# An antibody Fv against HlyU

The target is the transcriptional activator HlyU from Hyphomicrobiales. Its site mixes exposed nonpolar side chains with charges of both signs, across a strand, a loop and a helical face. A binder must cover the greasy patches without stranding the charges beside them.

Target sequence: MSFLKSLFGRKEAKPAGPAGPLKSIEYKGFTIHATPFPEGGQQQLSGVIEKEIDGEMKSHRFIRADRFPGAEEAADFAIAKARQLIDEQGERLFK

Starting design: VH: DVKLVESGGGLVKLGGSLKLSCAASGFTFSSYDMSWVRQTPEKRLELVAVIYNDGSTAYYPDTVKGRFTISRDNAQNTLYLQMSSLKSEDTALYYCARTSIYAIGGYDYWGQGTTLTVSS VL: DVVMTQTPLSLPVSLGDQASISCRSSQSLLFSNGINYLHWYLQKPGQSPKLLIYKASNRESGVPDRFSGSGSGTDFTLKISRVEAEDLGVYFCSQSLLDPYTFGGGTKLEIK

In silico complex, binder last:
């Protein structure tokens, strides 16, 4: 089950308080969810990359040490890093 | 005080293997992304590998992809680099480096380095 | 990969001179938040690199105010207003916007 589907379904959804993704985008057949979270009064960089493969939703969660003063900035960076991971590794992210 | 101490370097033949270690202390190791950065004999600096703070994701430039593996043991505060299929261009001083947590702020602490020499 | 080009490769100076080092990137280092992810390191003889300037213009703790960084996008400059003996060594720029992080080739600051 995809991270977003476990919260709101497969479609991009409005975040439901602090539990949902702040931002979601489609990129090269993958779905990227930016999921920054509070840590030490700042927002830690976090995201989920997912793709449906052979009828099964595959998912890769990443957390980086980077912390930002705001959730929007952390989300934008999470998406930028996720695009790079997809460009470099593609479906190997799910192994 | 933050301290990073590399070890495991040495003389290795072409095609050989070697594992480097970096002992970390003076900070919460599991809260930081960590990297191996090497300095060639020509004094150029090159990222070799980065591993995210929880060990979830690693990134390798093409020059070492498939030959090197970065790993970490957060319980033992240790970073590793397993190297295989070594080439002459892998000869370098290998540094353990900590990535700043201040919004992608660069490498704020470096160890003293450990030397790998690859000979024919 | 983002290519980082430093000039000059060698910068001979007299103590007390102003020094200026250029770093150019093959892609913009300016992110949508208005921040340039460009950093400067100093490697003194026999030592590891040490972070000097982060995000283009911010001095790391303990770095004297005679060091200043400037620039945006693809063109960046490190200036030293009055060179002291402790400033000698090799200066590197680097970028942290795109993986892999990459470094410039270095500029050796030395006494002429």
């Amino acid at each position: 089950m995809s991270f977003l589907k476990s919260l709101f379904g497969r479609k991009e959804a409005k975040p439901a308080g602090p539990a949902g993704p702040l931002k979601s985008i489609e990129y090269k057949g993958f779905t990227i969810h930016a999921t920054p979270f509070p840590e030490g009064g700042q927002q830690q960089l976090s995201g989920v990359i997912e793709k449906e493969i052979d009828g099964e939703m595959k998912s890769h969660r990443f957390i980086r040490a980077d912390r930002f003063p705001g959730a929007e900035e952390a989300a934008d960076f999470a998406i930028a890093k996720a695009r790079q991971l997809i460009d470099e590794q593609g479906e190997r992210l799910f192994k | 005080d933050v301290k990073l101490v590399e070890s495991g370097g040495g003389l290795v033949k072409l095609g050989g293997s070697l594992k480097l270690s970096c002992a970390a202390s003076g900070f919460t190791f599991s809260s930081y992304d960590m990297s191996w950065v090497r300095q060639t004999p020509e004094k150029r600096l090159e990222l070799v590998a980065v591993i995210y703070n929880d060990g979830s994701t690693a990134y390798y430039p093409d020059t070492v992809k498939g030959r090197f593996t970065i790993s970490r043991d957060n319980a033992q505060n240790t970073l590793y680099l397993q190297m295989s299929s070594l080439k002459s261009e892998d000869t370098a001083l290998y540094y353990c480096a900590r990535t700043s947590i201040y919004a992608i702020g660069g490498y704020d602490y470096w160890g003293q380095g450990t030397t790998l020499t690859v000979s024919s | 990969d983002v290519v980082m080009t430093q000039t000059p490769l060698s910068l001979p100076v007299s103590l007390g001179d102003q020094a200026s080092i250029s770093c150019r990137s093959s892609q913009s280092l300016l992110f949508s938040n208005g921040i340039n992810y460009l950093h400067w390191y100093l490697q003194k003889p026999g030592q590891s690199p040490k972070l000097l300037i982060y995000k283009a213009s911010n001095r790391e703790s303990g770095v004297p105010d005679r060091f200043s960084g400037s620039g945006s996008g693809t063109d960046f400059t490190l200036k030293i207003s009055r060179v002291e003996a402790e400033d000698l060594g090799v200066y590197f720029c680097s970028q942290s916007l795109l993986d892999p992080y990459t470094f410039g080739g270095g500029t050796k600051l030395e006494i002429k």

All structures and binding outcomes here come from calculation, not experiment. Numbering is sequential along each chain. Binder residues are labelled heavy or light, and all others belong to the target. Each step is compared with the parent, the best design so far.

## Step 1. CDR-L1 and CDR-L3

Light F31→D + light D99→E gives a far poorer predicted binder. In the parent, light F31 rests on D76, F77 and A80, while light D99 forms salt bridges with R64 and K81. The variant has no reliable pose, so its contacts cannot be read. Trading a ring for an acid near D76 could hurt, as could lengthening the bridging side chain.

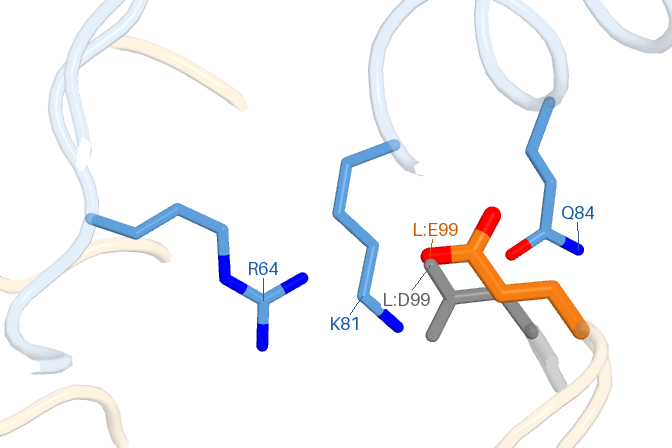
Light D99→E, overlaid on the parent's pose near R64, K81 and Q84, with the old side chain gray, the new one orange and target residues blue. Each close-up shows one of several predicted models, with close polar atoms joined by dashes; only those that persist from model to model count as bonds in the text.

## Step 2. CDR-H2

With heavy N53→L, predicted affinity is much higher. Asparagine packs only against A65, whereas leucine also covers I63 and R64, and heavy T57 gains contact with F62. Burying more of this partly nonpolar stretch apparently outweighs losing the R64 salt bridges from heavy D33 and light D99. This becomes the parent.

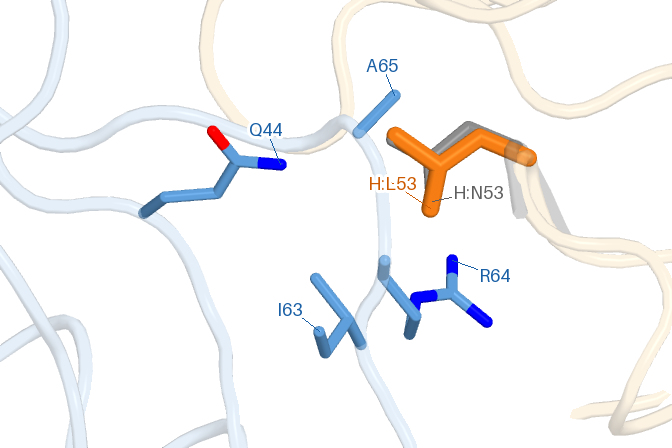
Heavy N53→L beside I63, R64 and A65.

## Step 3. CDR-L3

The calculation strongly disfavors light D99→Q. Aspartate pairs with K81 and hydrogen-bonds to Q84 through its own backbone. Neutral glutamine loses both interactions and only grazes Q84, suggesting that this spot needs a short acid.

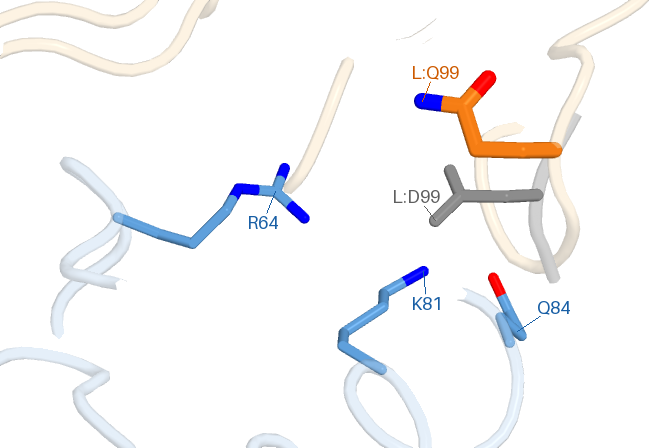
Light D99→Q with R64, K81 and Q84.

## Step 4. CDR-H2 and CDR-H3

Heavy L53→W + heavy I101→V lowers predicted affinity. Tryptophan adds a hydrogen bond to the I63 backbone but gives up A65. Valine picks up A65 and keeps the main-chain bond to R67. The bulky indole may fit less well than leucine, though the two edits cannot be separated.

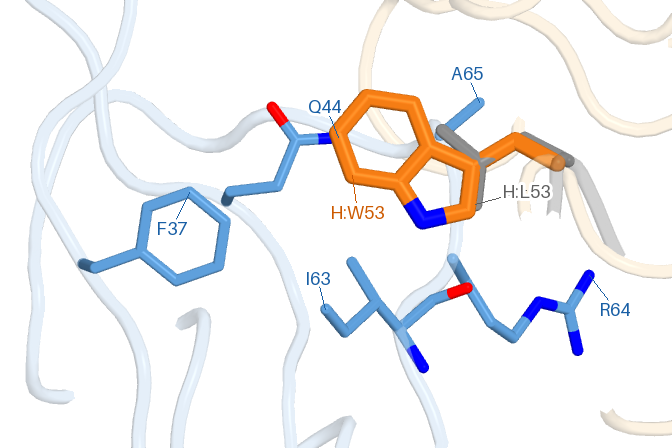
Heavy L53→W near I63, R64 and A65.

## Step 5. CDR-H1 and CDR-H2

By the model, heavy D33→W + heavy L53→Y is far less likely to bind. Both parent residues lie against R64 and A65, and heavy D33 hydrogen-bonds to the A65 backbone. No dependable pose emerges, perhaps because two large rings crowd the same short segment.

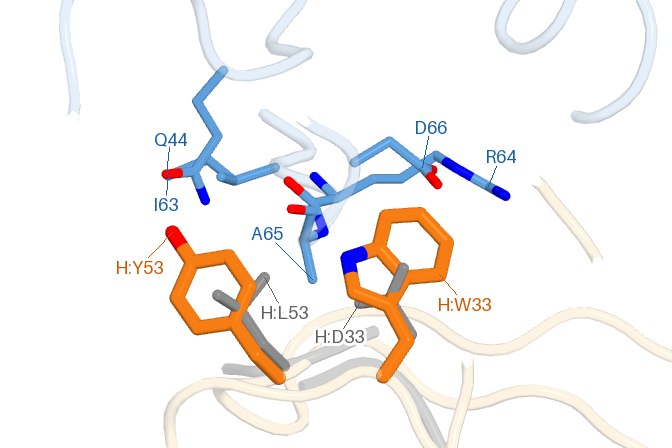
Heavy D33→W + heavy L53→Y, overlaid on the parent's pose by I63, R64, A65 and D66.

## Step 6. CDR-H1 and CDR-L1

Predicted affinity falls sharply with heavy D33→E + light I35→V. Glutamate makes a salt bridge with R64 but loses aspartate's packing and its bond to the A65 backbone, while remaining near the like charge of D66. Valine drops a marginal contact with E73. The shorter acid's close fit may matter more than the added ion pair.

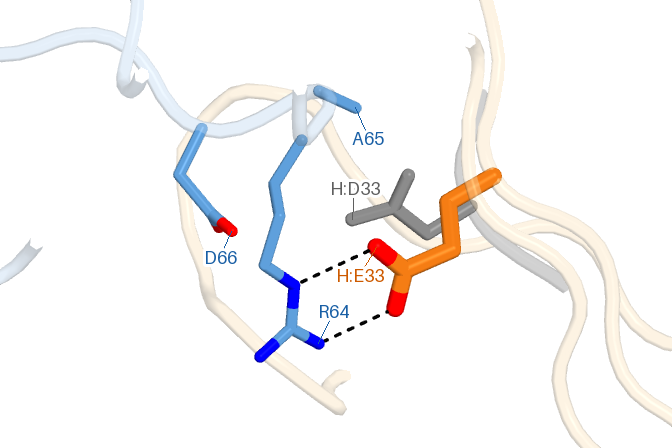
Heavy D33→E with R64, A65 and D66.

## Step 7. CDR-L1 and CDR-L3

Light Y37→W + light D99→Q is strongly disfavored by the calculation. Tryptophan extends tyrosine's contact with F77 to include F68, but glutamine again loses the links to K81 and Q84. That edit was costly alone in step 3, so this says little about tryptophan except that it offers no rescue.

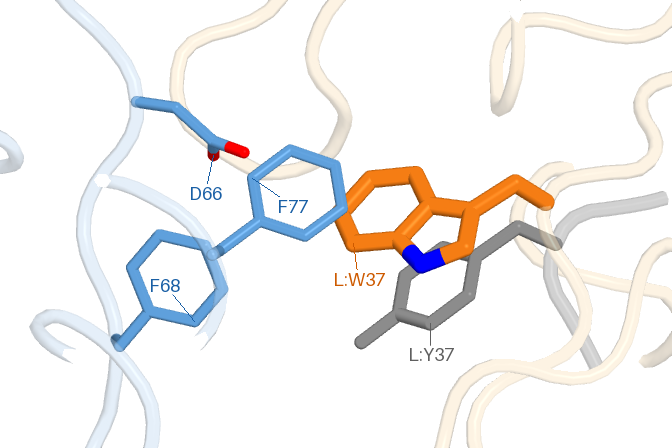
Light Y37→W beside F68 and F77.

## Step 8. CDR-H3

Heavy I101→P + heavy A103→N makes a better predicted binder. Both positions keep their main-chain bonds to R67. Proline adds packing on A65, and asparagine lies against F68 as alanine did. Light D99 regains its R64 bridge, while heavy I104 loses a bond to D66. Proline may stiffen the loop in a useful shape, though neither edit is isolated. Both carry forward.

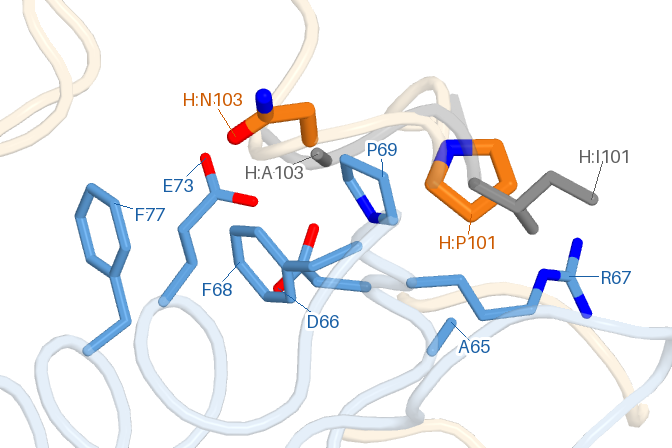
Heavy I101→P + heavy A103→N along A65, D66, R67 and F68.

## Step 9. CDR-H3 and CDR-L1

Heavy Y102→I + light Y37→F leaves predicted affinity essentially unchanged. Isoleucine loses tyrosine's faint contacts with Q42 and R67. Phenylalanine still packs on F77, suggesting that the hydroxyl at light 37 is unnecessary for that contact, although opposing effects could cancel. The parent stays.

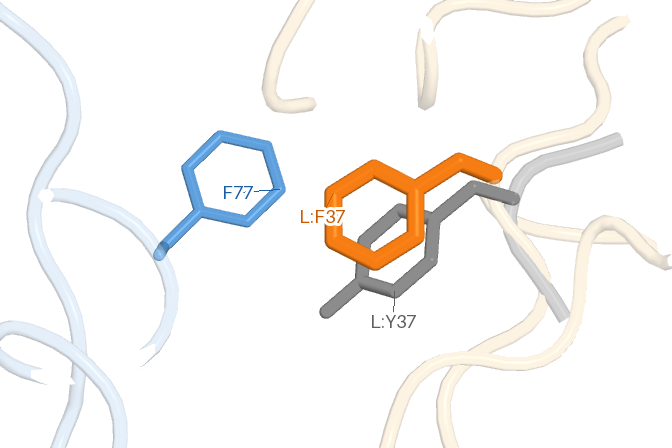
Light Y37→F against F77.

## Step 10. CDR-H2

Heavy L53→F yields a much poorer predicted binder. The ring meets I63, R64 and A65 just as leucine does, so these contacts alone do not explain the drop. Nearby, heavy D33 trades packing on R64 for a salt bridge, and heavy T57 leaves F62. A flat, rigid side chain may disturb its neighbors' fit.

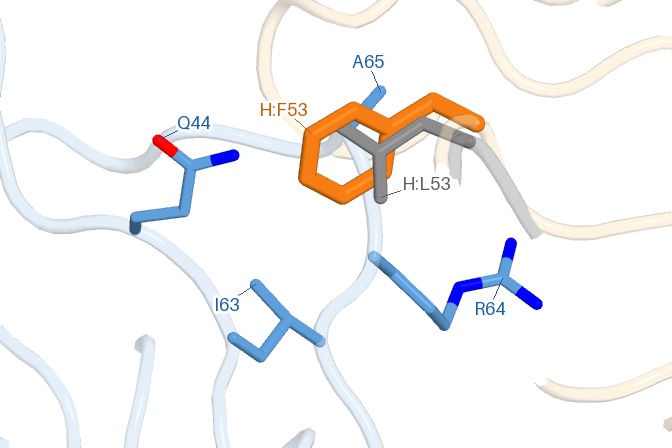
Heavy L53→F beside I63, R64 and A65.

## Step 11. CDR-H2 and CDR-H3

The model makes heavy A58→G + heavy P101→E much less likely to bind. Glycine loses the backbone hydrogen bond to Q89. Glutamate keeps the main-chain bond to R67 but no longer packs on A65. Both edits could loosen their loops, and the new acid may sit badly near D66.

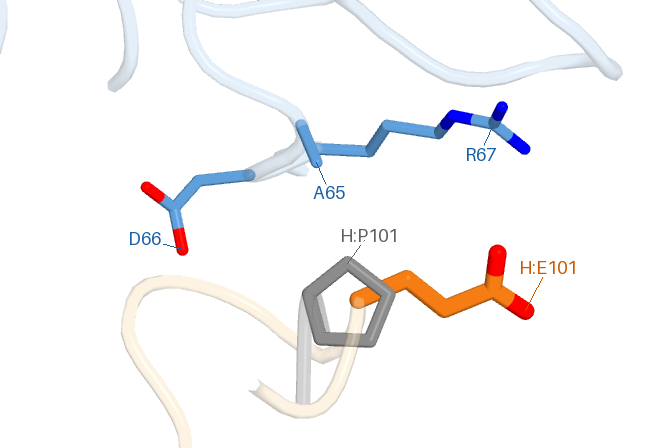
Heavy P101→E with A65, D66 and R67.

## Step 12. CDR-H3

Heavy Y102→I + heavy N103→A raises predicted affinity. Isoleucine brushes Q42 and R67 much as tyrosine does, and the restored alanine lacks asparagine's contacts with R67 and F68. Heavy K65 gains a salt bridge with E88, but the light chain loses bonds to R64 and K81. The contacts do not clearly explain the improvement. This becomes the parent, keeping only the proline from step 8.

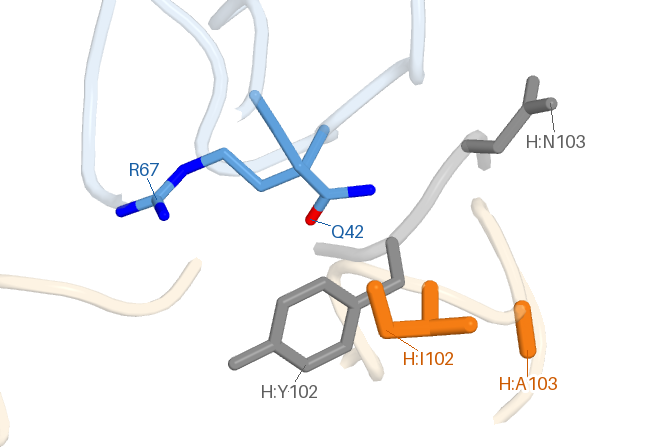
Heavy Y102→I + heavy N103→A near Q42 and R67, with the old binder overlaid on the new pose.

## Step 13. CDR-H1 and CDR-H2

The calculation disfavors heavy Y32→F + heavy T57→N. Either ring at heavy 32 only skims A65. Asparagine keeps threonine's hydrogen bond to H60 and adds one to the R61 backbone, but loses the packing on L85. Heavy Y52 also leaves F62, and heavy A58 loses its Q89 bond. The added polar contact seems too little to repay these losses.

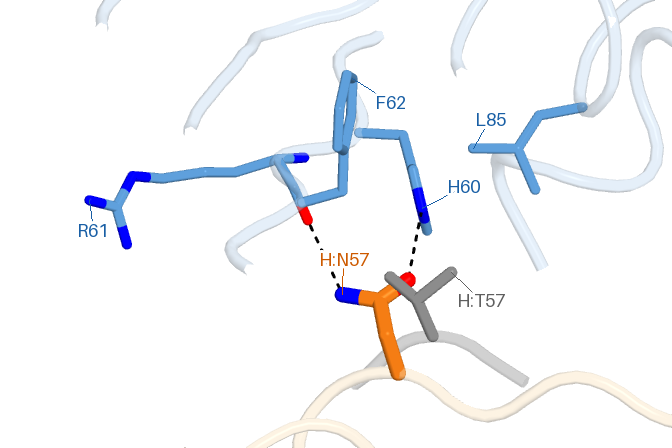
Heavy T57→N among H60, R61, F62 and L85.

## Step 14. CDR-L1

Light F31→N + light Y37→S is a far poorer predicted binder. Asparagine holds F77 but loses D76 and A80, serine hardly reaches F77, and light N33 loses its hydrogen bond to E73. Two small polar residues probably leave uncovered much of the helix surface that the rings buried.

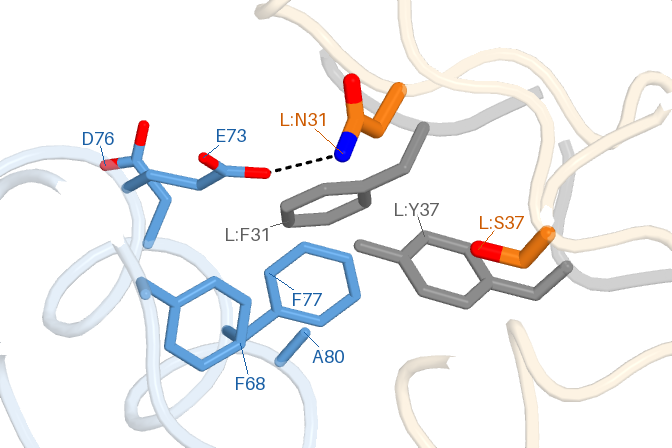
Light F31→N + light Y37→S facing E73, D76, F77 and A80.

## Step 15. CDR-L1 and CDR-L3

Predicted affinity is much lower for light F31→A + light S96→K. Alanine reduces the ring's broad helix contact to a slight touch on F77. Lysine, like serine, only grazes K81, but brings a like charge toward it. Lost packing and repulsion are both plausible causes.

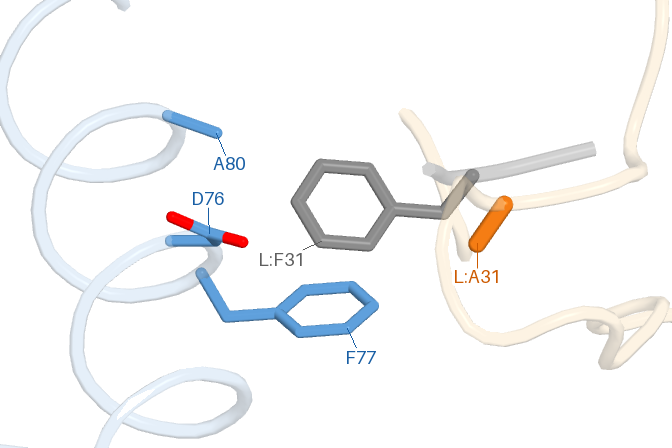
Light F31→A opposite D76, F77 and A80.

## Step 16. CDR-H3

Heavy I104→R is, by the model, far less likely to bind. Isoleucine packs against D66, F68 and F77, whereas arginine finds no lasting contact, even with the acidic D66. This aromatic patch appears to need a nonpolar partner.

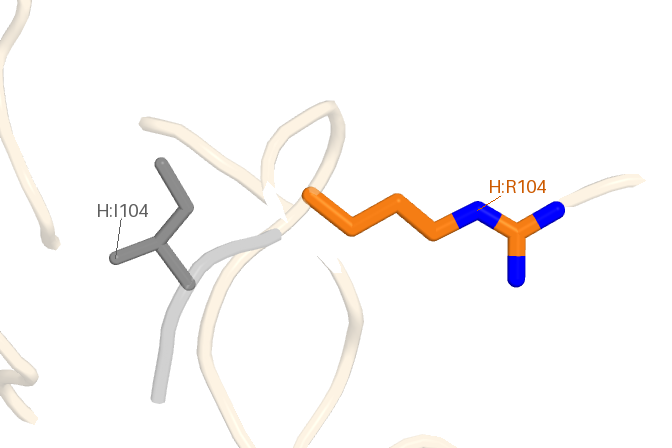
Heavy I104→R, with the old binder overlaid on the new pose and no target residue close enough to draw.

## What the predictions favor

The best design comes from step 12 and carries heavy N53→L + heavy I101→P + heavy Y102→I. It is a far better predicted binder than the start, with a confidently modelled interface.

Final design: VH: DVKLVESGGGLVKLGGSLKLSCAASGFTFSSYDMSWVRQTPEKRLELVAVIYLDGSTAYYPDTVKGRFTISRDNAQNTLYLQMSSLKSEDTALYYCARTSPIAIGGYDYWGQGTTLTVSS VL: DVVMTQTPLSLPVSLGDQASISCRSSQSLLFSNGINYLHWYLQKPGQSPKLLIYKASNRESGVPDRFSGSGSGTDFTLKISRVEAEDLGVYFCSQSLLDPYTFGGGTKLEIK

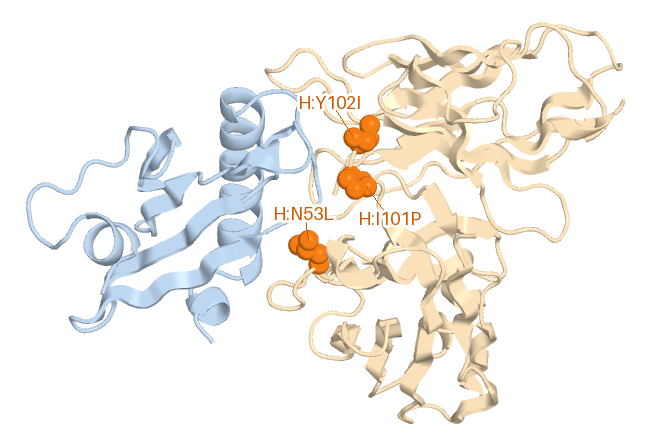
The final complex, with the target pale blue, the binder pale orange and changed side chains as orange spheres.

Along I63 to R67, the predictions favor compact side chains. Leucine at heavy 53 gives the only gain traced to a single edit. Heavy D33 bonds to the A65 backbone, and heavy P101 packs on A65 while pairing its main chain with R67. Heavy Y52 and light Y101, never varied, hydrogen-bond to R64.

Around F77, they favor nonpolar cover from isoleucine at heavy 104 and rings at light 31 and light 37, though the rings were only removed in paired edits. K81 is best met by aspartate at light 99. At the edge, heavy T57 serves both H60 and L85, and the heavy A58 backbone bonds to Q89.

The calculations argue against aromatics at heavy 53, a neutral amide at light 99, and small or charged replacements over F77. An extra hydrogen bond or R64 salt bridge is a poor guide here, since several disfavored variants gain one while losing packing.